How do you grip a helical surface that mixes greasy side chains and aromatic rings with charges of both signs? That is the problem posed by our target, opistoporin-1. Structures and changes in binding alike are computed here, and no measurement has confirmed them.

Here is the target: MNRKLLFVTLMVTMLVMQPSEGGKVWDWIKSTAKKLWNSEPVKELKNTALNAAKNLVAEKIGATPSEAGQMPFDEFMDILYE

And here is our starting minibinder, 67 residues long: NLARALYINFLGGVVLIDYISRTIKEGEKEGESEEEVEAKVIKAIEHHETKRNAYFKRVIEEELASQ

This is the structural model for those sequences.
């Protein structure tokens, strides 16, 4: 079991909770995203996961990973969860 | 298969966080107001949540149908 995978999933789930209710949630999102994204162990995991996501989306639409990576966020997410 | 669904959710979460990070950085660079940046981030989170929820619903229905 990969604790980093579980931790990242839980954090994303928490980030989608009621952001309109207060500036504290927005401040927490900004701080957490910056801290998590810049930590050394997360950088390697992040890059591996981003490349895996690009490859999976590229396979689904018959494109290259580079083409998949150029897609707008909403379109990319739609295909990833097809 | 639950394991595949958790893997896809992990990938989607990483993509979302990457988008949020880039959106914040770009907003600071372009001098966007905090409200403008927040609106983009909230919209992205809502889109991800909608697709994730629909995806997990399908995964659960497929598991039940296979029995």
């Amino acid at each position: 079991m990969n604790r980093k995978l579980l931790f990242v999933t839980l954090m994303v789930t928490m980030l989608v909770m009621q952001p309109s209710e207060g500036g504290k949630v927005w401040d927490w999102i900004k701080s957490t995203a910056k801290k998590l994204w810049n930590s050394e162990p997360v950088k390697e995991l992040k890059n591996t996961a981003l490349n895996a996501a690009k490859n999976l989306v590229a396979e689904k639409i018959g494109a290259t990973p580079s083409e998949a990576g150029q897609m707008p966020f909403d379109e990319f997410m739609d295909i990833l969860y097809e | 298969n639950l394991a595949r669904a958790l893997y896809i959710n992990f990938l989607g979460g990483v993509v979302l966080i990457d988008y949020i990070s880039r959106t914040i950085k770009e907003g600071e660079k372009e001098g966007e107001s905090e409200e403008e940046v927040e609106a983009k981030v909230i919209k992205a989170i809502e889109h991800h949540e909608t697709k994730r929820n629909a995806y997990f619903k399908r995964v659960i229905e497929e598991e039940l149908a296979s029995q």

The binder's first helix lays mostly nonpolar residues against the target's W37, A49 and F73, while its second meets the target's W26, D74 and D78. Both reach the target's Y81. Every mutation is in the binder, and each variant is built on, and compared with, the best design so far, our baseline.

We begin with E38→R, and predicted affinity goes up. This second-helix position rests against the target's W26 before and after, while the binder's I45 gains the target's P19. Arginine may suit the electron-rich tryptophan ring better than glutamate does. R38 joins the baseline.

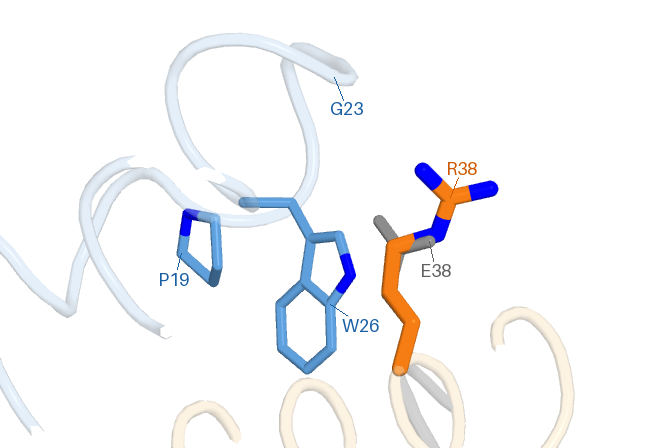
E38→R, with the old side chain gray, the new one orange, and target residues P19, G23 and W26 blue. These views use one predicted model apiece and draw its polar contacts as dashes; the description keeps to bonds found in a majority of the models.

Predicted binding for L11→A + V14→I + R38→F seems weaker than for the baseline. Leucine 11 covers the target's A49, A52 and A53, a patch that alanine hardly reaches. Position 14 trades the target's W37 for V42, and F38 touches the target's V25 as well as W26. Lost packing is a plausible cause, but we cannot separate the three mutations.

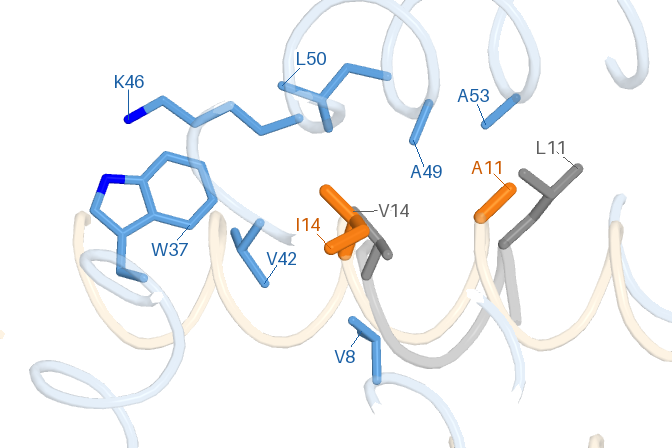
V14→I and L11→A among target residues including W37, V42, A49 and A53.

With Y19→L in place, the binder is expected to hold the target more loosely. Either side chain reaches from the first helix to the target's F73, so perhaps a ring makes the better partner. Contacts elsewhere with the target's P19 and M77 also disappear. We keep tyrosine.

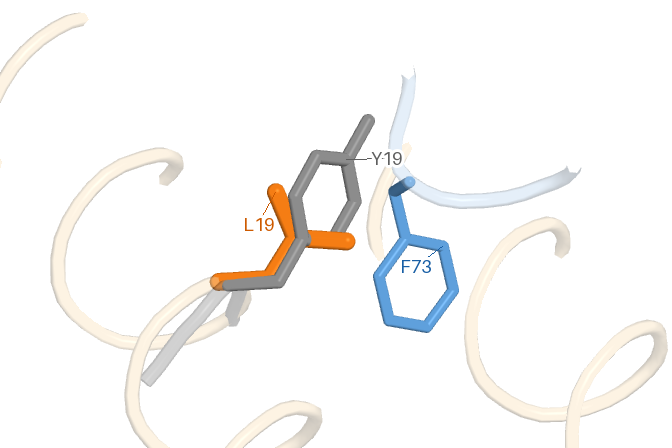
Y19→L beside the target's F73.

Here is the prediction for R52→E: binding is flat. Arginine, on the second helix, lies against the target's Y81, whereas glutamate only grazes it. The binder shifts, settling its N9 against that ring and its K51 against the target's M77, which may compensate. The baseline stands.

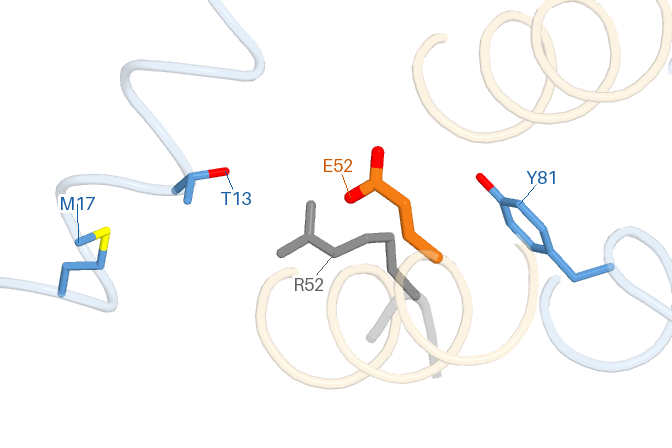
R52→E with target residues T13, M17 and Y81.

For D18→E, computed affinity rises. Both acids sit against the target's W37 and L50, and the binder's nearby I20 picks up the target's A33. The extra methylene may let this first-helix residue rest on nonpolar neighbors while holding its charge farther out. We carry E18 forward.

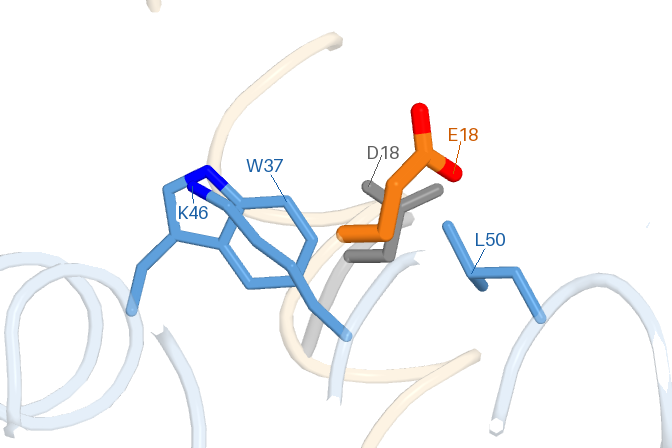
D18→E with target residues W37, K46 and L50.

Modelled binding for I8→S + N9→P falls below the baseline. Serine replaces packing against the target's L80 and Y81 with a hydrogen bond to the L80 backbone. Proline touches Y81 but loses asparagine's hydrogen bond to it, and may strain the first helix. Either mutation could be responsible, and neither stays.

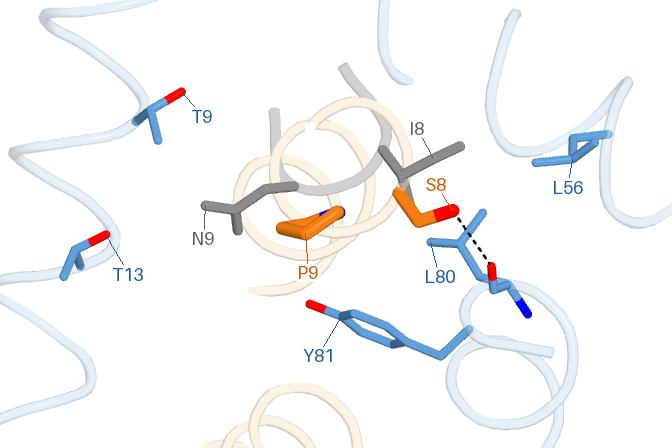
I8→S + N9→P near target residues including L56, L80 and Y81.

Make I17→M, and the binder is predicted to bind as before. This first-helix residue keeps the target's W37 and exchanges V12 and L36 for L15, T32 and A33. The binder's E18 and S21 gain hydrogen bonds, while its I20 loses the target's A33. It looks like an even trade, and isoleucine remains.

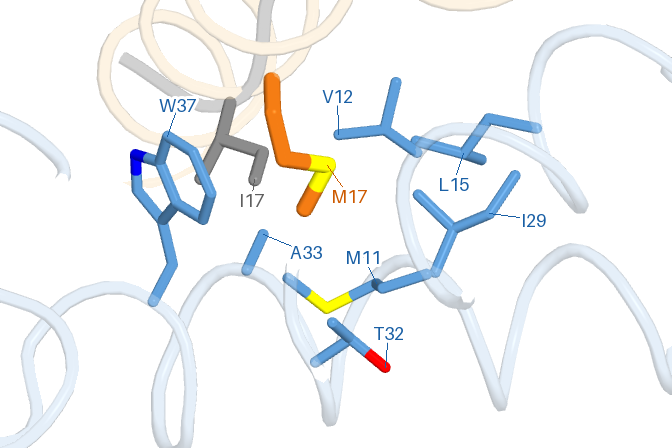
I17→M amid target residues including V12, L15, T32, A33 and W37.

The computed call for H47→Y is that binding is down. Histidine, on the second helix, hydrogen-bonds to the target's D78 and the backbone of D74. Tyrosine keeps the D78 bond and adds packing on the target's M77, but gives up the backbone bond. That loss, or contacts shed by the binder's I17 and I20, may outweigh the gain. The baseline holds.

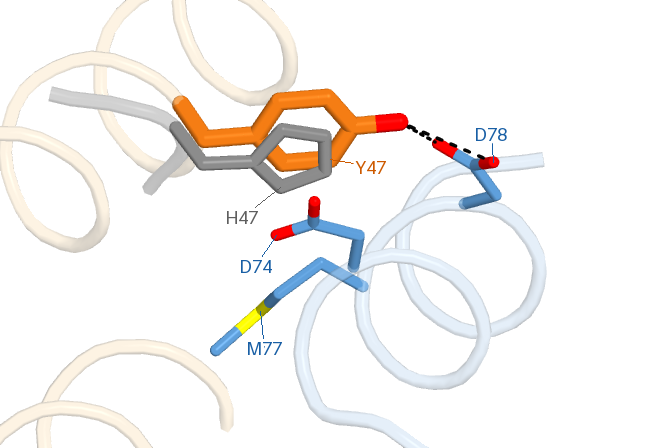
H47→Y with target residues D74, M77 and D78.

With E34→D + E49→L + R52→K, all on the second helix, predicted affinity drops sharply. Position 34 retains its salt bridge to the target's K30, position 49 moves from the target's V16 to T13, and lysine scarcely reaches the target's Y81. The binder's N9 also loses its hydrogen bond to Y81. A looser hold on that ring may contribute, though no single mutation can be blamed. We discard the set.

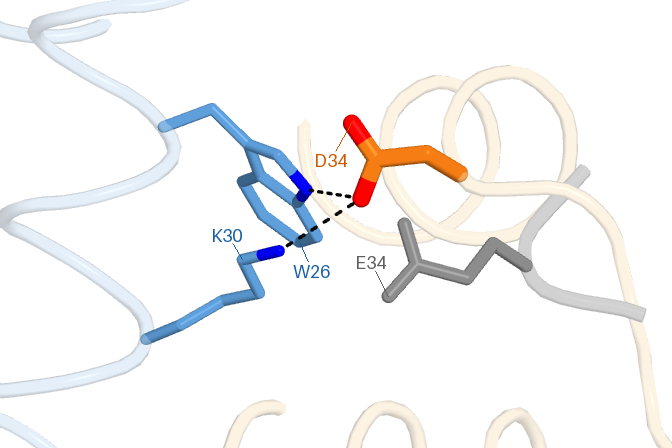
E34→D beside the target's W26 and K30.

Binding for Y19→F + H47→N looks weaker than the baseline in the prediction. Phenylalanine still meets the target's F73. Asparagine hydrogen-bonds to the target's D74 but no longer to D78, and the binder's N9 loses its bond to the target's Y81. The thinner polar network may be the cost, and we leave both mutations behind.

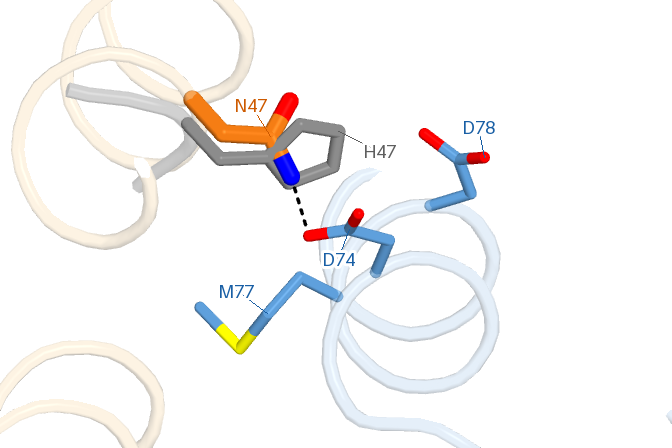
H47→N with target residues D74, M77 and D78.

Once F10→L is made, the modelled grip is about the same. Leucine keeps the target's L5 and V8 but lets go of L45 and A49, suggesting that those contacts add little at this first-helix position. The baseline keeps phenylalanine.

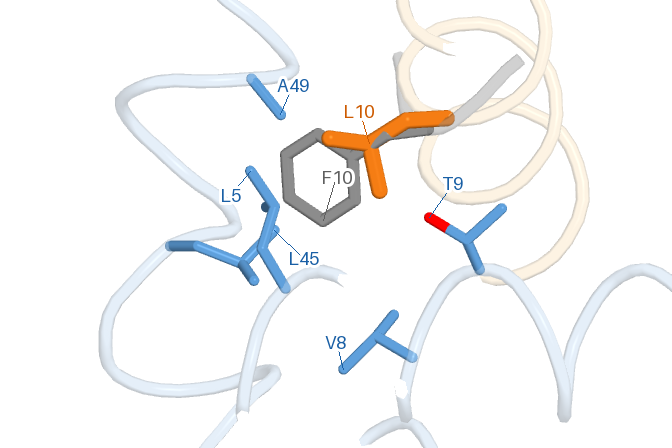
F10→L near target residues L5, V8, T9, L45 and A49.

Here is the call for I42→Y: predicted binding is flat. This second-helix residue leaves the target's S20 for W26 and I29. The larger ring finds new neighbors without apparent benefit, so we do not keep it.

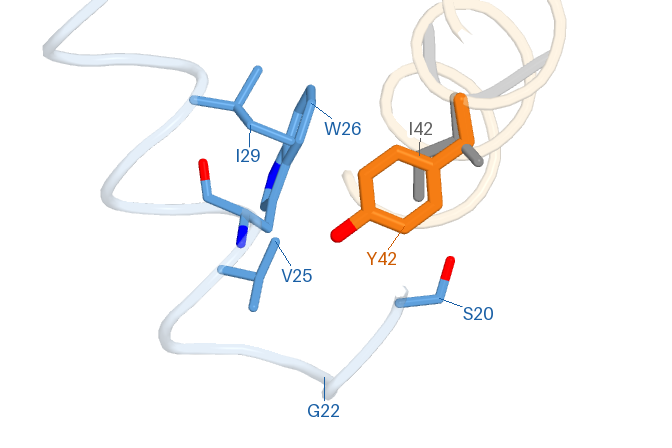
I42→Y near target residues including S20, W26 and I29.

For L11→S + K43→E, computed affinity falls a long way. On the target's alanine patch, serine retains only A53. Position 43, where lysine just brushes the target's D74, now puts a negative charge near that acid. Lost nonpolar cover and charge repulsion could both contribute, and the pair is dropped.

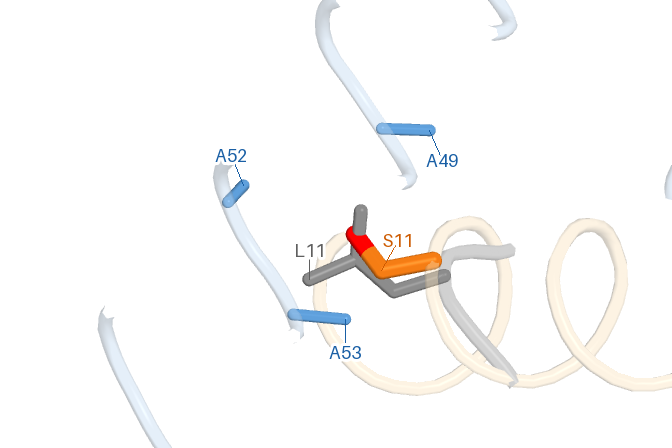
L11→S facing the target's A49, A52 and A53.

Expected binding for F10→V is level with the baseline. Valine gives up all of phenylalanine's partners and touches the target's T9 instead. As with leucine, the ring seems dispensable, but there is no gain to carry forward.

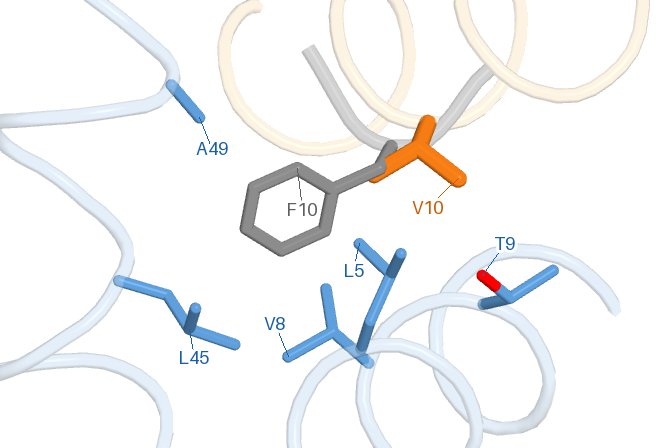
F10→V near target residues L5, V8, T9, L45 and A49.

Introduce I17→E, and the binder is predicted to bind more loosely. Glutamate forms a salt bridge with the target's K46 and keeps L36, but loses V12 and W37. Since methionine is tolerated here, the site probably prefers a nonpolar chain: a salt bridge need not repay the cost of stripping water from a charge. We set it aside.

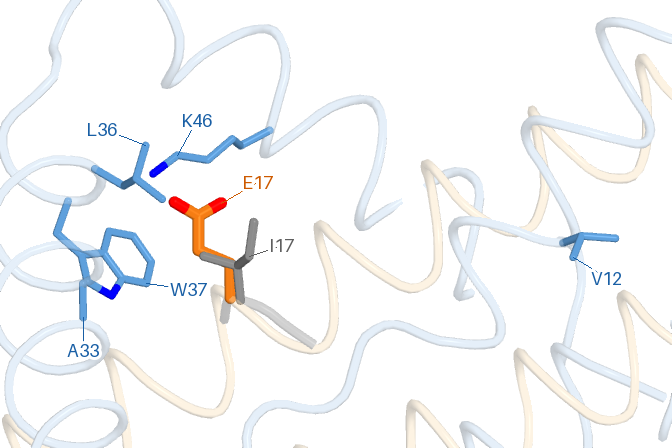
I17→E with target residues including V12, L36, W37 and K46.

The prediction for L16→A + I24→V + V37→Y is that binding goes down. Alanine still touches the target's F73, and tyrosine still meets its W26, while position 24 keeps the target's K30 but swaps W26 for K34. Shrinking two first-helix side chains may thin the packing, although the bulkier tyrosine could also matter. None is retained.

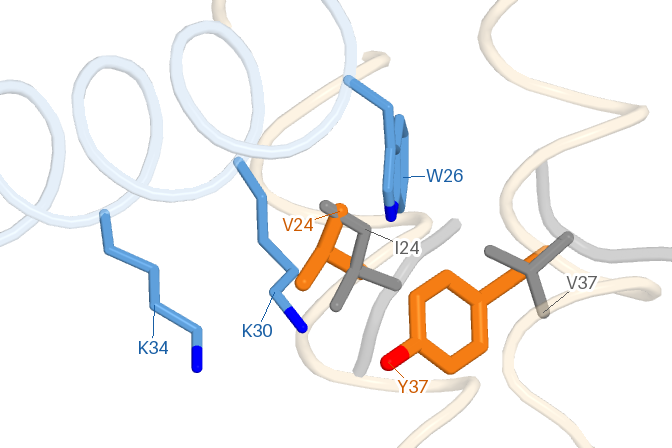
I24→V and V37→Y with target residues W26, K30 and K34.

For L6→G + I17→M + H47→Y, predicted affinity goes up. Glycine removes a marginal contact with the target's T9. Methionine lies against the target's T32, A33 and W37, and tyrosine spans its D74, M77 and D78. The binder's E18 and S21 gain hydrogen bonds to the target's W37 and A33 backbone, respectively. Remember that methionine alone is neutral and tyrosine alone unfavorable. The benefit may come from glycine or from the combination; the contacts do not settle it. All three enter the baseline.

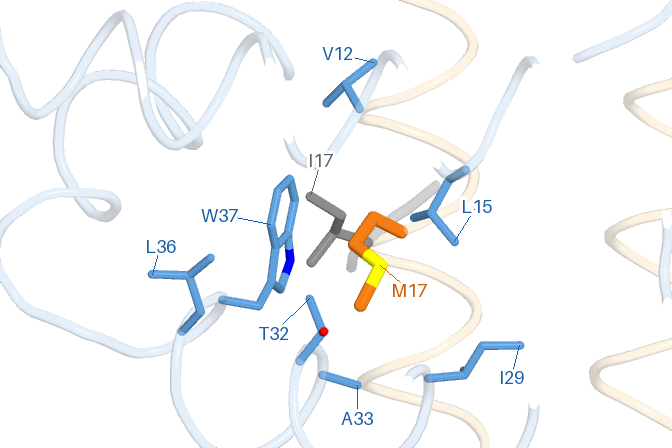
I17→M amid target residues including T32, A33, L36 and W37.

Computed binding for G13→L + I45→L comes out stronger than for that baseline. On the first helix, a glycine that hardly meets the target's Y81 becomes a leucine nestled against its M14 and L15. On the second, position 45 goes from grazing the target's I29 to resting on P19. Both seem to fill underused nonpolar space, and we keep them together.

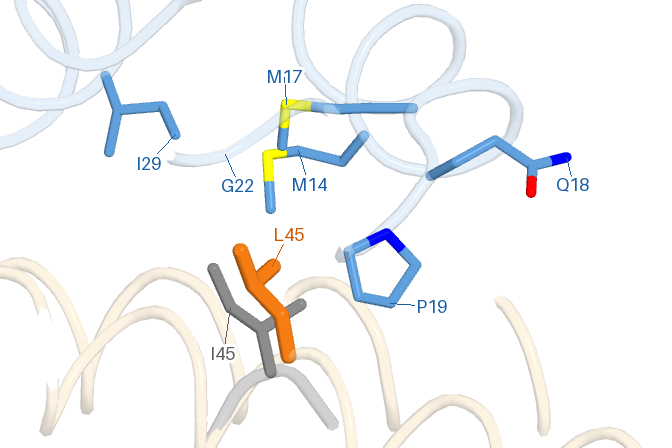
I45→L near target residues including M14, P19 and I29.

With G12→F + L13→I + Y19→L, the binder is expected to bind far more loosely. Phenylalanine presses on the target's M77, L80 and Y81, which glycine only skims, but isoleucine 13 has no lasting contact. Leucine 19 still meets the target's F73, while the binder's L16 loses both that ring and the target's M14. The new ring may wedge the surfaces apart, though Y19→L is already unfavorable alone on an earlier baseline. We take none of them.

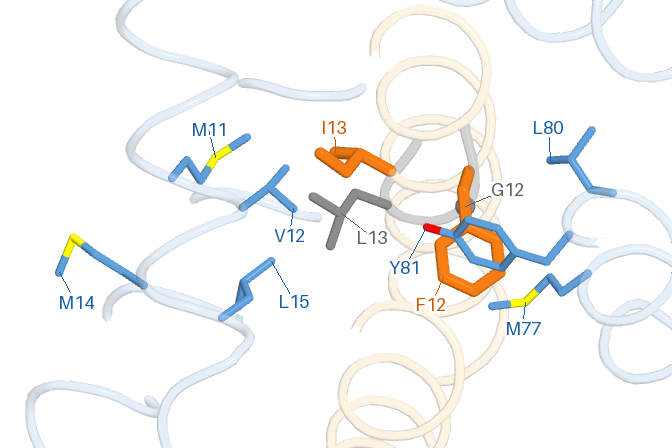
L13→I and G12→F with target residues including M14, L15, M77, L80 and Y81.

Our best design therefore carries L6→G + G13→L + I17→M + D18→E + E38→R + I45→L + H47→Y. It is predicted to bind far better than the start, with a confidently modelled interface.

Here is its sequence: NLARAGYINFLGLVVLMEYISRTIKEGEKEGESEEEVRAKVIKALEYHETKRNAYFKRVIEEELASQ

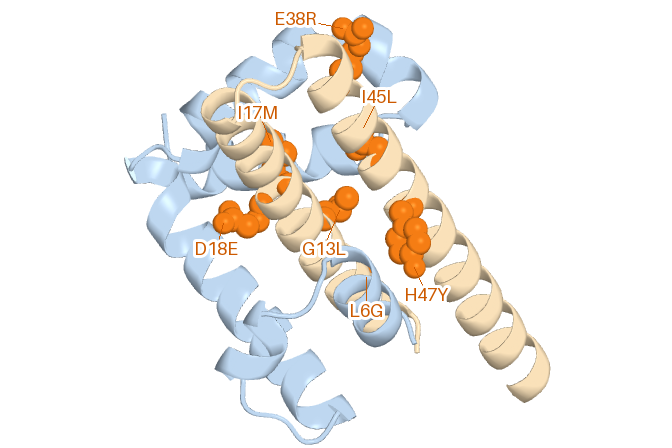
The whole final complex, with the target pale blue, the binder pale orange, and side chains that differ from the start as orange spheres.

So what does this target want? The predictions favor a nonpolar face on the binder's first helix: leucine 11 over the target's alanine patch, leucine 13 against its M14 and L15, isoleucine or methionine at 17 by its W37, and tyrosine 19 on its F73. Single mutations support glutamate at binder position 18 and arginine at 38, each beside a target tryptophan. The binder's leucines 13 and 45 are supported as a pair, and its tyrosine 47 only alongside glycine 6 and methionine 17. Binder positions 10 and 42 allow some freedom.

The predictions disfavor an acid at binder position 17 and leucine at 19. Less directly, the combined variants warn against a small residue at 11, proline at 9, bulk at 12, an acid at 43 near the target's D74, and losing the hydrogen bond from the binder's N9 to the target's Y81. Overall, they favor keeping the greasy patches covered, with hydrogen bonds and compatible charges around them.